# Reading side-chain substitutions in a minibinder against BamE

The target was BamE, a subunit of the beta-barrel assembly machine of Pseudomonas: MIKQSLAFAALLATLGGCATNPENPVDYVTYRHEPLVEQVKIGMTKEQALALGGPASSEMGRTVYPGSCNNYVLNHDGKEQPYYVAFDANDRVQDKGFLTCKEMETNERTKNKL

The starting design was an 81-residue minibinder: SAEAIRRLVRARLRQAQSDLSPPASVRRVSPDLLIVTLEDGRELEFKEEAESGTRVRYRFQLDPNTRVFLTAPKSDIEALQ

Modelled complex:
């Protein structure tokens, strides 16, 4: 039972591990009430996302796909965690997650090579 | 304080995954410009972009494609003088 649970968790991490930089799935629990995590949705305008999450820590242009990416740092009880929001060429939220923009870009480059 | 700003700059440069050496000092050259001197002697220009309430936001162009923001209390910025 415990071994199968660990193997299942390892299998999930392995699936996410096809990316060079996997997310930590525990972060989805820890930061679940952050506005960026809870309220920002795929398809939102950049204006709406900024209103919910505030100003980014940094921003960069995307290189694999057109658009831009905002880096944020979430904080829950003093525990800091990078969070990105990626926008498409029309400034709509296309993806988001518990990585930096640079880590996400590396993942996109890796997937694009395959 | 100056130390608080220096630590914040260090955190922001690390979060942007820059290759820059750590910041050694921060000084306010003008109301809208902070100069951050790195441990390797390079100087970074953080230019004021916005003020809101008790905070000021500065912008640094890390490379042609990446901008780093520093948002700090006005009291910490004023202490740099």
């Amino acid at each position: 039972m415990i071994k199968q649970s660990l193997a299942f968790a390892a299998l999930l991490a392995t699936l996410g591990g096809c990316a060079t930089n996997p997310e930590n799935p525990v972060d989805y629990v820890t930061y679940r009430h952050e506005p960026l995590v809870e309220q920002v949705k795929i398809g939102m305008t950049k204006e709406q996302a900024l209103a919910l999450g505030g100003p980014a820590s940094s921003e960069m242009g995307r290189t694999v796909y057109p658009g831009s990416c905002n880096n944020y740092v979430l904080n829950h009880d003093g525990k800091e965690q990078p969070y990105y929001v990626a926008f498409d060429a029309n400034d709509r939220v296309q993806d988001k997650g518990f990585l930096t923009c640079k880590e996400m870009e590396t993942n996109e480059r890796t997937k694009n090579k395959l | 304080s100056a130390e608080a700003i220096r630590r914040l700059v260090r955190a922001r440069l690390r979060q942007a995954q820059s290759d820059l050496s750590p910041p050694a000092s921060v000084r306010r050259v003008s109301p809208d410009l902070l100069i951050v001197t790195l441990e390797d002697g390079r100087e970074l220009e953080f230019k004021e972009e916005a003020e809101s309430g008790t905070r000021v936001r500065y912008r640094f162009q890390l490379d042609p494609n990446t901008r780093v923001f520093l948002t700090a209390p006005k009291s910490d910025i004023e202490a740099l003088q």

The site centred on an exposed strand of BamE, Ser57 to Gly61. Binder residues Asn65 to Phe69, mostly in strand 5, paired with it through backbone hydrogen bonds. The binder's first helix lay against target Ser57 and Val73, and the following loop reached target Thr100, Lys102 and Glu103.

All structures were computer models, and every effect on binding was predicted from them rather than measured. Each mutant was made from the incumbent, the best design up to that point, and compared with it.

## 1. p.Asn65His/p.Phe69Val

Binder Asn65, in the loop before strand 5, hydrogen-bonded to target Gly61. Binder Phe69 paired its backbone with target Ser57 and lay across Ser57, Ser58 and Glu59. The mutant was predicted to bind far worse and was discarded. It could not be placed reliably on BamE. Disturbing both ends of the paired segment may have been responsible, but neither substitution could be blamed alone.

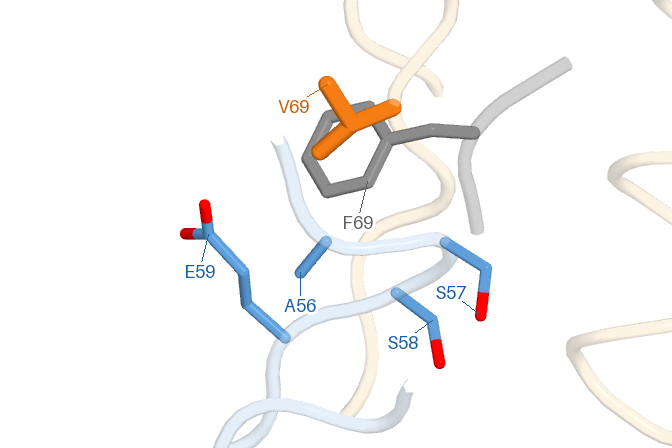
The p.Phe69Val substitution beside target Ala56 to Glu59, with the old side chain gray, the new one orange and target residues blue. In every panel, a dashed line is a polar contact in that particular model; the text counts only contacts that most of the models share.

## 2. p.Gln17Gly

From the loop after helix 1, binder Gln17 hydrogen-bonded to target Thr100 and Glu103 and made a backbone hydrogen bond to Lys102. Glycine came out far ahead in the prediction, and the mutant became the incumbent.

Gly17 only grazed target Lys102. Binder Gln15 shifted from target Val73 to Asn71, binder Arg57 bonded to the backbone of target Ala56, and binder Arg12 left target Ser57. Glycine has minimal bulk and unusual backbone freedom, which may have let the binder settle more comfortably.

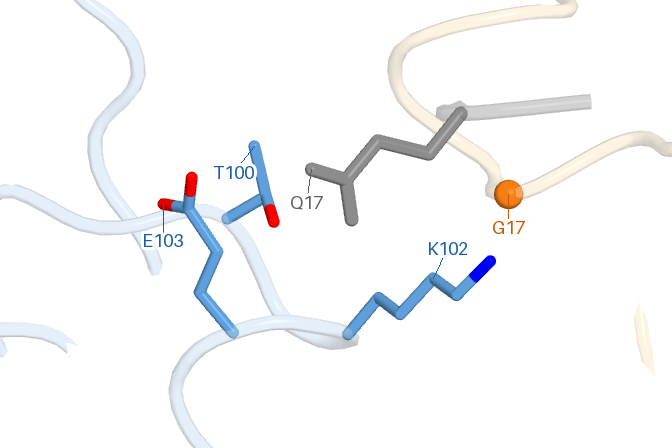
The p.Gln17Gly substitution with target Thr100, Lys102 and Glu103.

## 3. p.Ala4Glu/p.Gln15Ala

Both positions lay in binder helix 1. Ala4 had no lasting contact, while Gln15 rested against target Asn71 and Thr100 and bonded to the backbone of Tyr72. The pair was superior by the score, and both were kept.

Glu4 stayed clear of BamE, and Ala15 brushed target Ser57, Asn71, Val73 and Thr100. Binder Arg12 and Val68 gained packing on target Ser57 and Ser58, respectively, while binder Arg57 lost its bond to Ala56 and Phe69 its packing on Ser57. Reduced bulk at position 15 was the likelier cause, though it was not isolated.

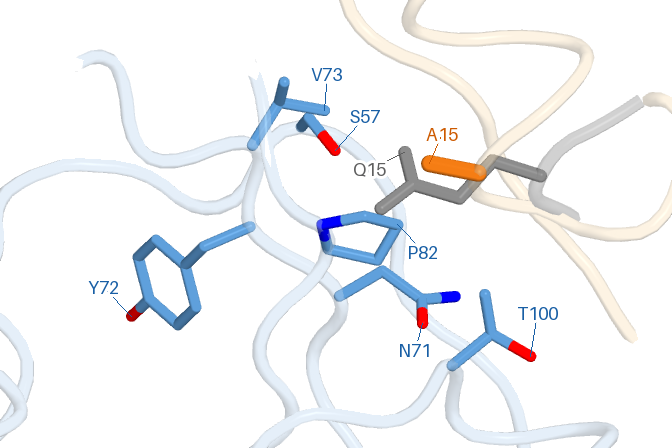
The p.Gln15Ala substitution among target Ser57, Asn71, Tyr72, Val73, Pro82 and Thr100.

## 4. p.Gly17Gln

Binder Gly17, which now made a backbone hydrogen bond to target Lys102, was changed back to glutamine. The reversion was predicted to be harmful, so glycine stayed. Gln17 kept that bond, added one to target Thr100 and pressed against Thr100, Lys102 and Glu103. Such polar contacts may not have repaid the cost of stripping water from a flexible side chain and holding it still.

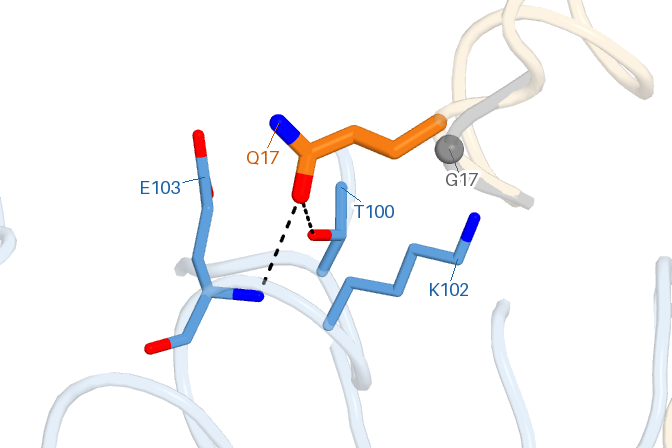
The p.Gly17Gln substitution near target Thr100, Lys102 and Glu103.

## 5. p.Lys47Arg

Lys47, in binder strand 3, made no persistent contact with BamE. The prediction scarcely moved, and the incumbent stood. Arginine preserved the positive charge and likewise found no partner on the target.

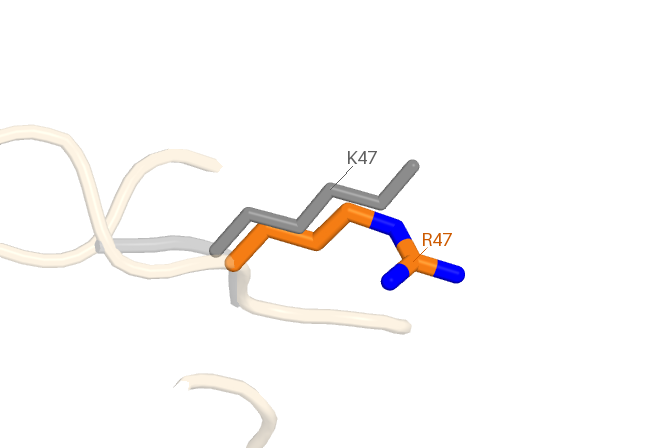
The p.Lys47Arg substitution, with no target residue near enough to draw.

## 6. p.Ala15Met/p.Gly17Asn

Binder Ala15 lightly touched the patch around target Asn71 and Val73, and binder Gly17 bonded to target Lys102. This mutant was predicted to bind more weakly and was dropped. Met15 nestled against target Asn71, Val73 and Pro82, while Asn17 leaned on Lys102 without the backbone bond. Added bulk at either position, or the missing bond, could have outweighed the new packing.

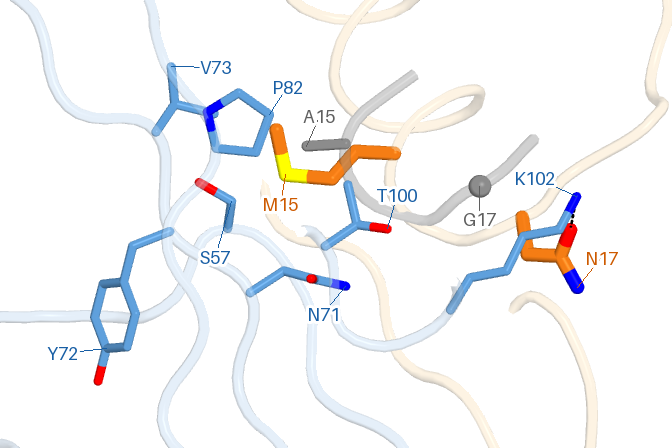
The p.Ala15Met/p.Gly17Asn substitutions with target residues including Asn71, Val73, Pro82 and Lys102.

## 7. p.Thr66Asn

Thr66, in binder strand 5, sat against target Met60. Asparagine was far inferior by the score and was rejected. It still touched Met60, so the contacts did not explain the loss. One possibility was that beta-branched threonine, which favors strands much more than asparagine does, held the pairing segment in shape.

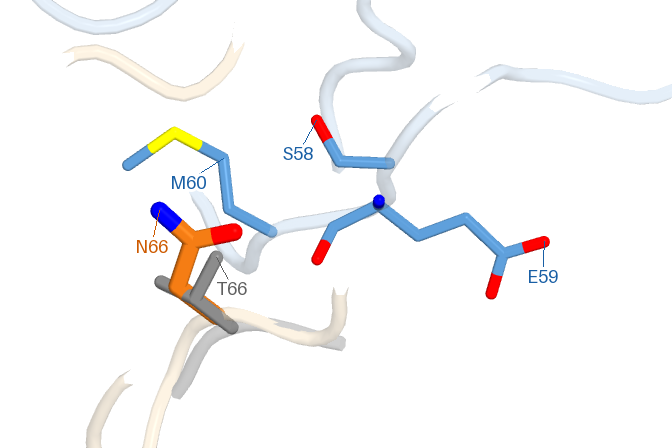
The p.Thr66Asn substitution opposite target Ser58, Glu59 and Met60.

## 8. p.Arg12Ser

Binder Arg12 reached from helix 1 to lie on target Ser57. With serine there, the design was predicted to bind better and became the incumbent. Ser12 hardly met Ser57, but binder Ala11, Phe69 and Thr71 gained packing on target Val73, Ser57 and Pro55, respectively. Removing a long, charged side chain apparently let the surrounding surfaces close together.

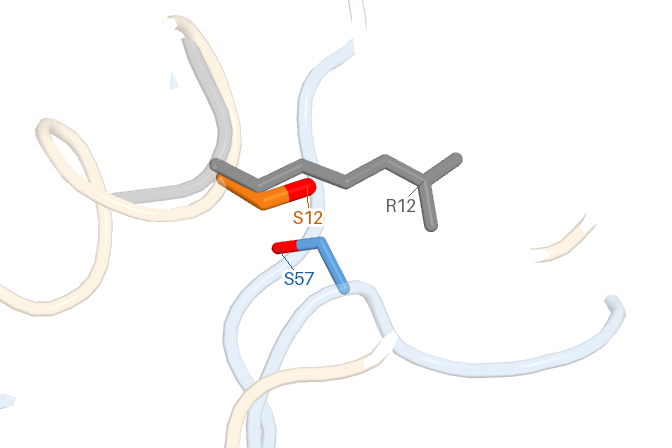
The p.Arg12Ser substitution beside target Ser57.

## 9. p.Ala15Pro

Ala15, late in binder helix 1, skimmed target Ser57, Asn71, Val73 and Thr100. Proline came out behind in the prediction, and alanine was retained. Pro15 packed against target Asn71 and Thr100, but binder Ala11 lost target Val73. Lacking the backbone NH that a helix uses for hydrogen bonding, proline may have distorted this turn.

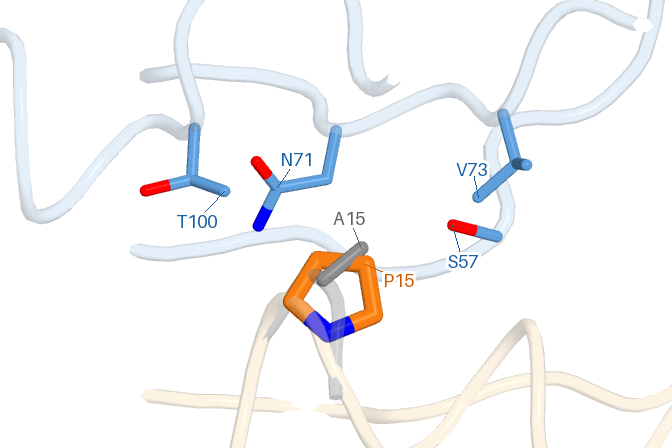
The p.Ala15Pro substitution with target Ser57, Asn71, Val73 and Thr100.

## 10. p.Asp32Glu

Asp32 occupied a binder loop that did not engage BamE. The substitution was predicted to be harmless but offered no gain and was not kept. Glutamate carried the same charge on a longer arm, still without a target partner.

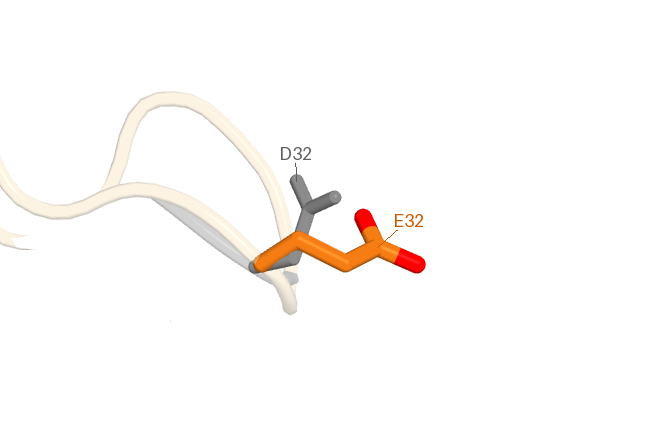
The p.Asp32Glu substitution, too far from the target for any of its residues to appear.

## 11. p.Val29Glu

Val29, in binder strand 1, had no stable target contact. Mutant and incumbent were about level by the score, so valine remained. Glu29 also lay outside the interface, probably explaining why trading a hydrophobic group for a charge mattered little.

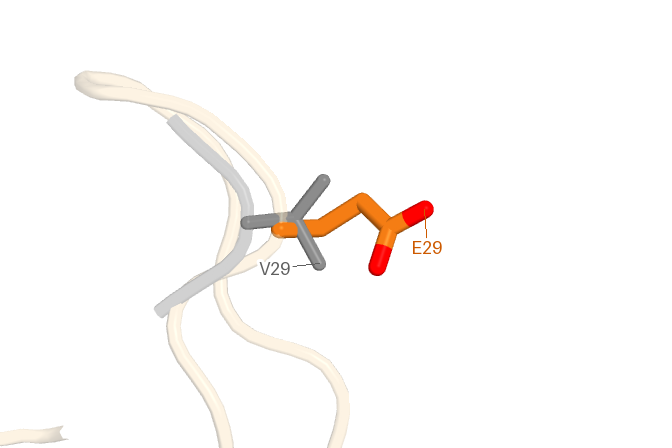
The p.Val29Glu substitution, with no target residue in drawing range.

## 12. p.Ser75Lys

Ser75 sat in binder helix 2, off the interface. Predicted binding was essentially unchanged, and the incumbent held. Despite its length and charge, lysine formed no lasting interaction with BamE.

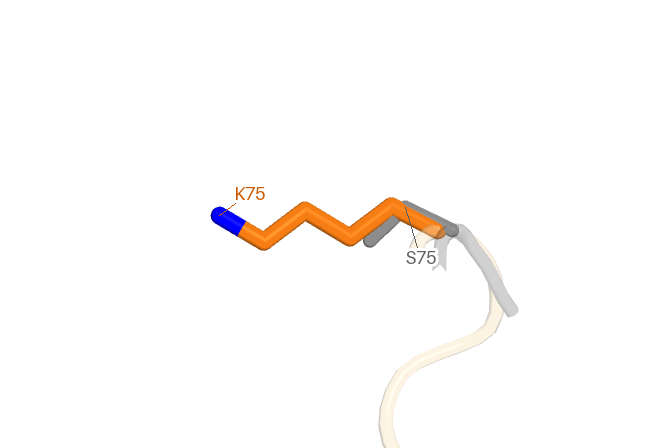
The p.Ser75Lys substitution, without any nearby target residue to show.

## 13. p.Arg10Trp

Binder Arg10 belonged to helix 1 but did not consistently touch the target. Tryptophan was predicted to be neutral and was not adopted. Its large ring found no steady contact either, suggesting that a residue's orientation mattered even on an interface helix.

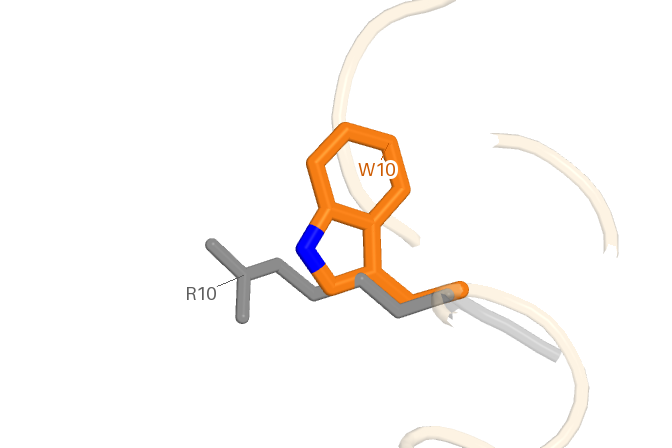
The p.Arg10Trp substitution, with no target residue close enough to include.

## 14. p.Ser12Lys

Binder Ser12 made only glancing contact with target Ser57. The lysine mutant was predicted to bind worse and was set aside. Lys12 hydrogen-bonded to Ser57, but binder Ala11 and Phe69 lost their packing on target Val73 and Ser57, and a salt bridge from binder Arg57 to target Glu59 disappeared. Like arginine before it, lysine seemed to obstruct its neighbors' approach.

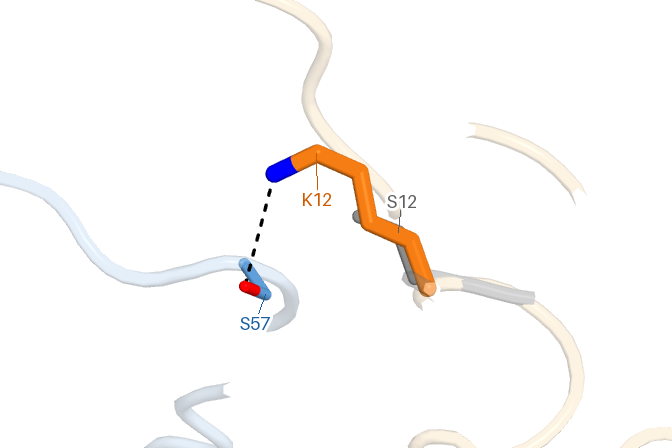
The p.Ser12Lys substitution next to target Ser57.

## 15. p.Gly17Asp/p.Arg57Asn

Binder Gly17 supplied the backbone bond to target Lys102, and Arg57, in binder strand 4, formed a salt bridge with target Glu59. The combination was inferior by the score and went no further. Asp17 bonded to target Thr100 and touched Lys102 without the backbone bond, while Asn57 lost steady contact with BamE. Either the added side chain or the lost charge pair could have accounted for the result.

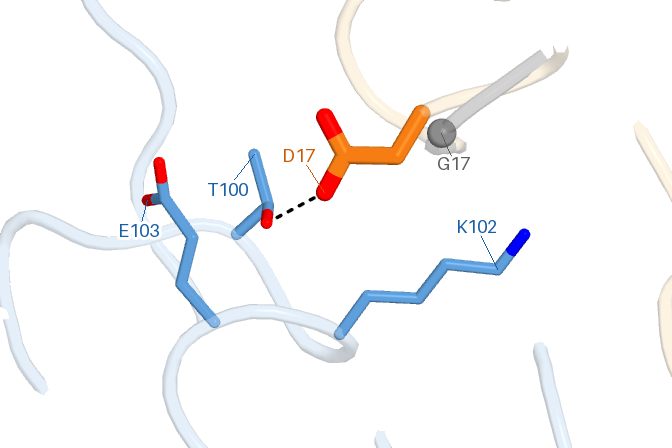
The p.Gly17Asp substitution with target Thr100, Lys102 and Glu103.

## 16. p.Ser12Lys/p.Phe69Val

Binder Ser12 grazed target Ser57, and binder Phe69 covered target Ser57 to Glu59. The mutant was predicted to bind far more weakly, leaving the incumbent in place.

Lys12 scarcely reached Ser57, and Val69 kept the backbone pairing but lost the packing. Binder Ala11, Arg57 and Thr71 also parted from target Val73, Glu59 and Pro55. Because p.Ser12Lys alone had cost less, the extra loss pointed to the removal of the broad aromatic ring.

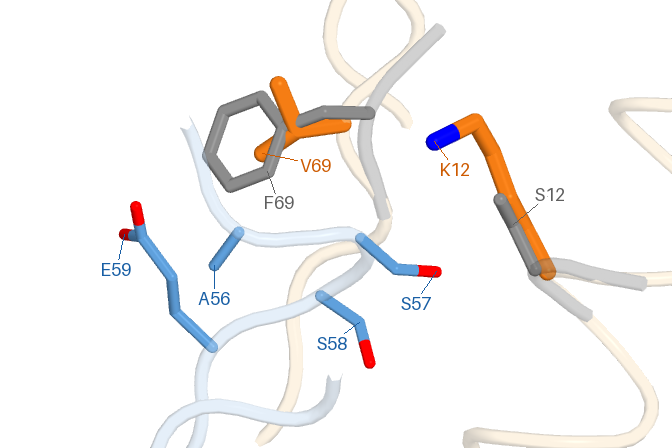
The p.Ser12Lys/p.Phe69Val substitutions along target Ala56 to Glu59.

## 17. p.Asn65Tyr

Binder Asn65 lay against target Gly61, pairing backbone to backbone and also hydrogen-bonding through its side chain. Tyrosine was predicted to be harmful and was not carried forward. Only the backbone pairing survived, suggesting that a short amide could reach the exposed backbone of Gly61 where a bulky ring could not.

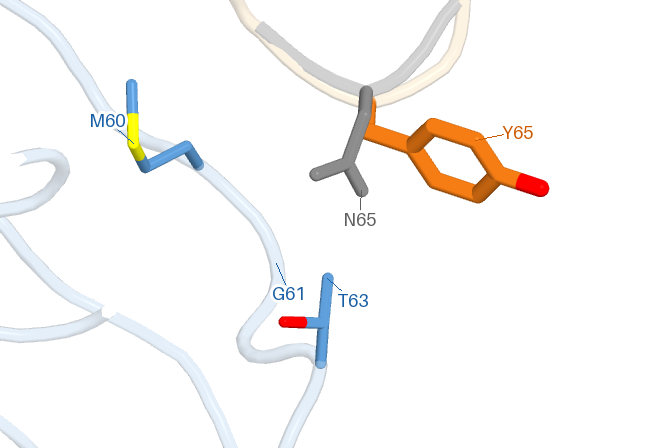
The p.Asn65Tyr substitution near target Met60, Gly61 and Thr63.

## The final design and what BamE asked of it

The best design was mutant 8, carrying p.Ala4Glu/p.Arg12Ser/p.Gln15Ala/p.Gln17Gly. It was predicted to bind far more tightly than the start, with a confidently modelled interface.

Its sequence was: SAEEIRRLVRASLRAAGSDLSPPASVRRVSPDLLIVTLEDGRELEFKEEAESGTRVRYRFQLDPNTRVFLTAPKSDIEALQ

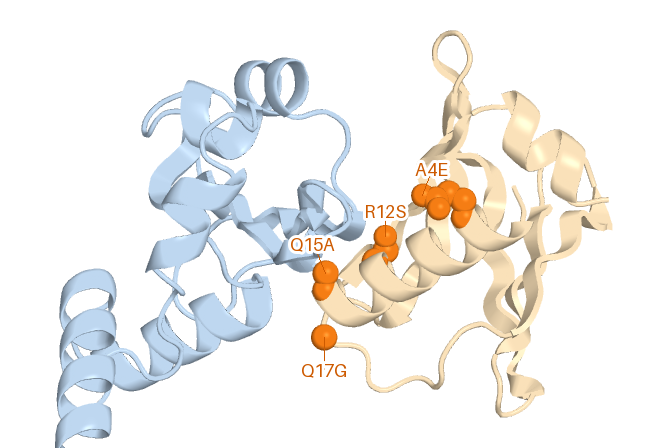
The final complex, with BamE pale blue, the binder pale orange and side chains that differ from the start as orange spheres.

The predictions favored a binder that paired its backbone with target Ser57, Glu59 and Gly61. Along that segment they preferred a short amide at binder position 65, threonine over asparagine at 66 and, apparently, an aromatic ring over valine at 69. Binder Arg57 and Arg67 formed salt bridges with target Glu59, as did binder Arg7 with target Glu80, while binder Ala11, Val68 and Thr71 packed on target Val73, Ser58 and Pro55. None of these supporting residues was tested alone.

Beside the strand, the predictions favored small binder residues: serine at 12, glycine at 17 and, less certainly, alanine at 15. They disfavored long basic side chains at 12, proline at 15 and glutamine at 17, even though each made contacts of its own, and they were indifferent to the single substitutions outside the interface. The modelled site was best served by an intact pairing strand, flanked by side chains small enough to let it sit closely.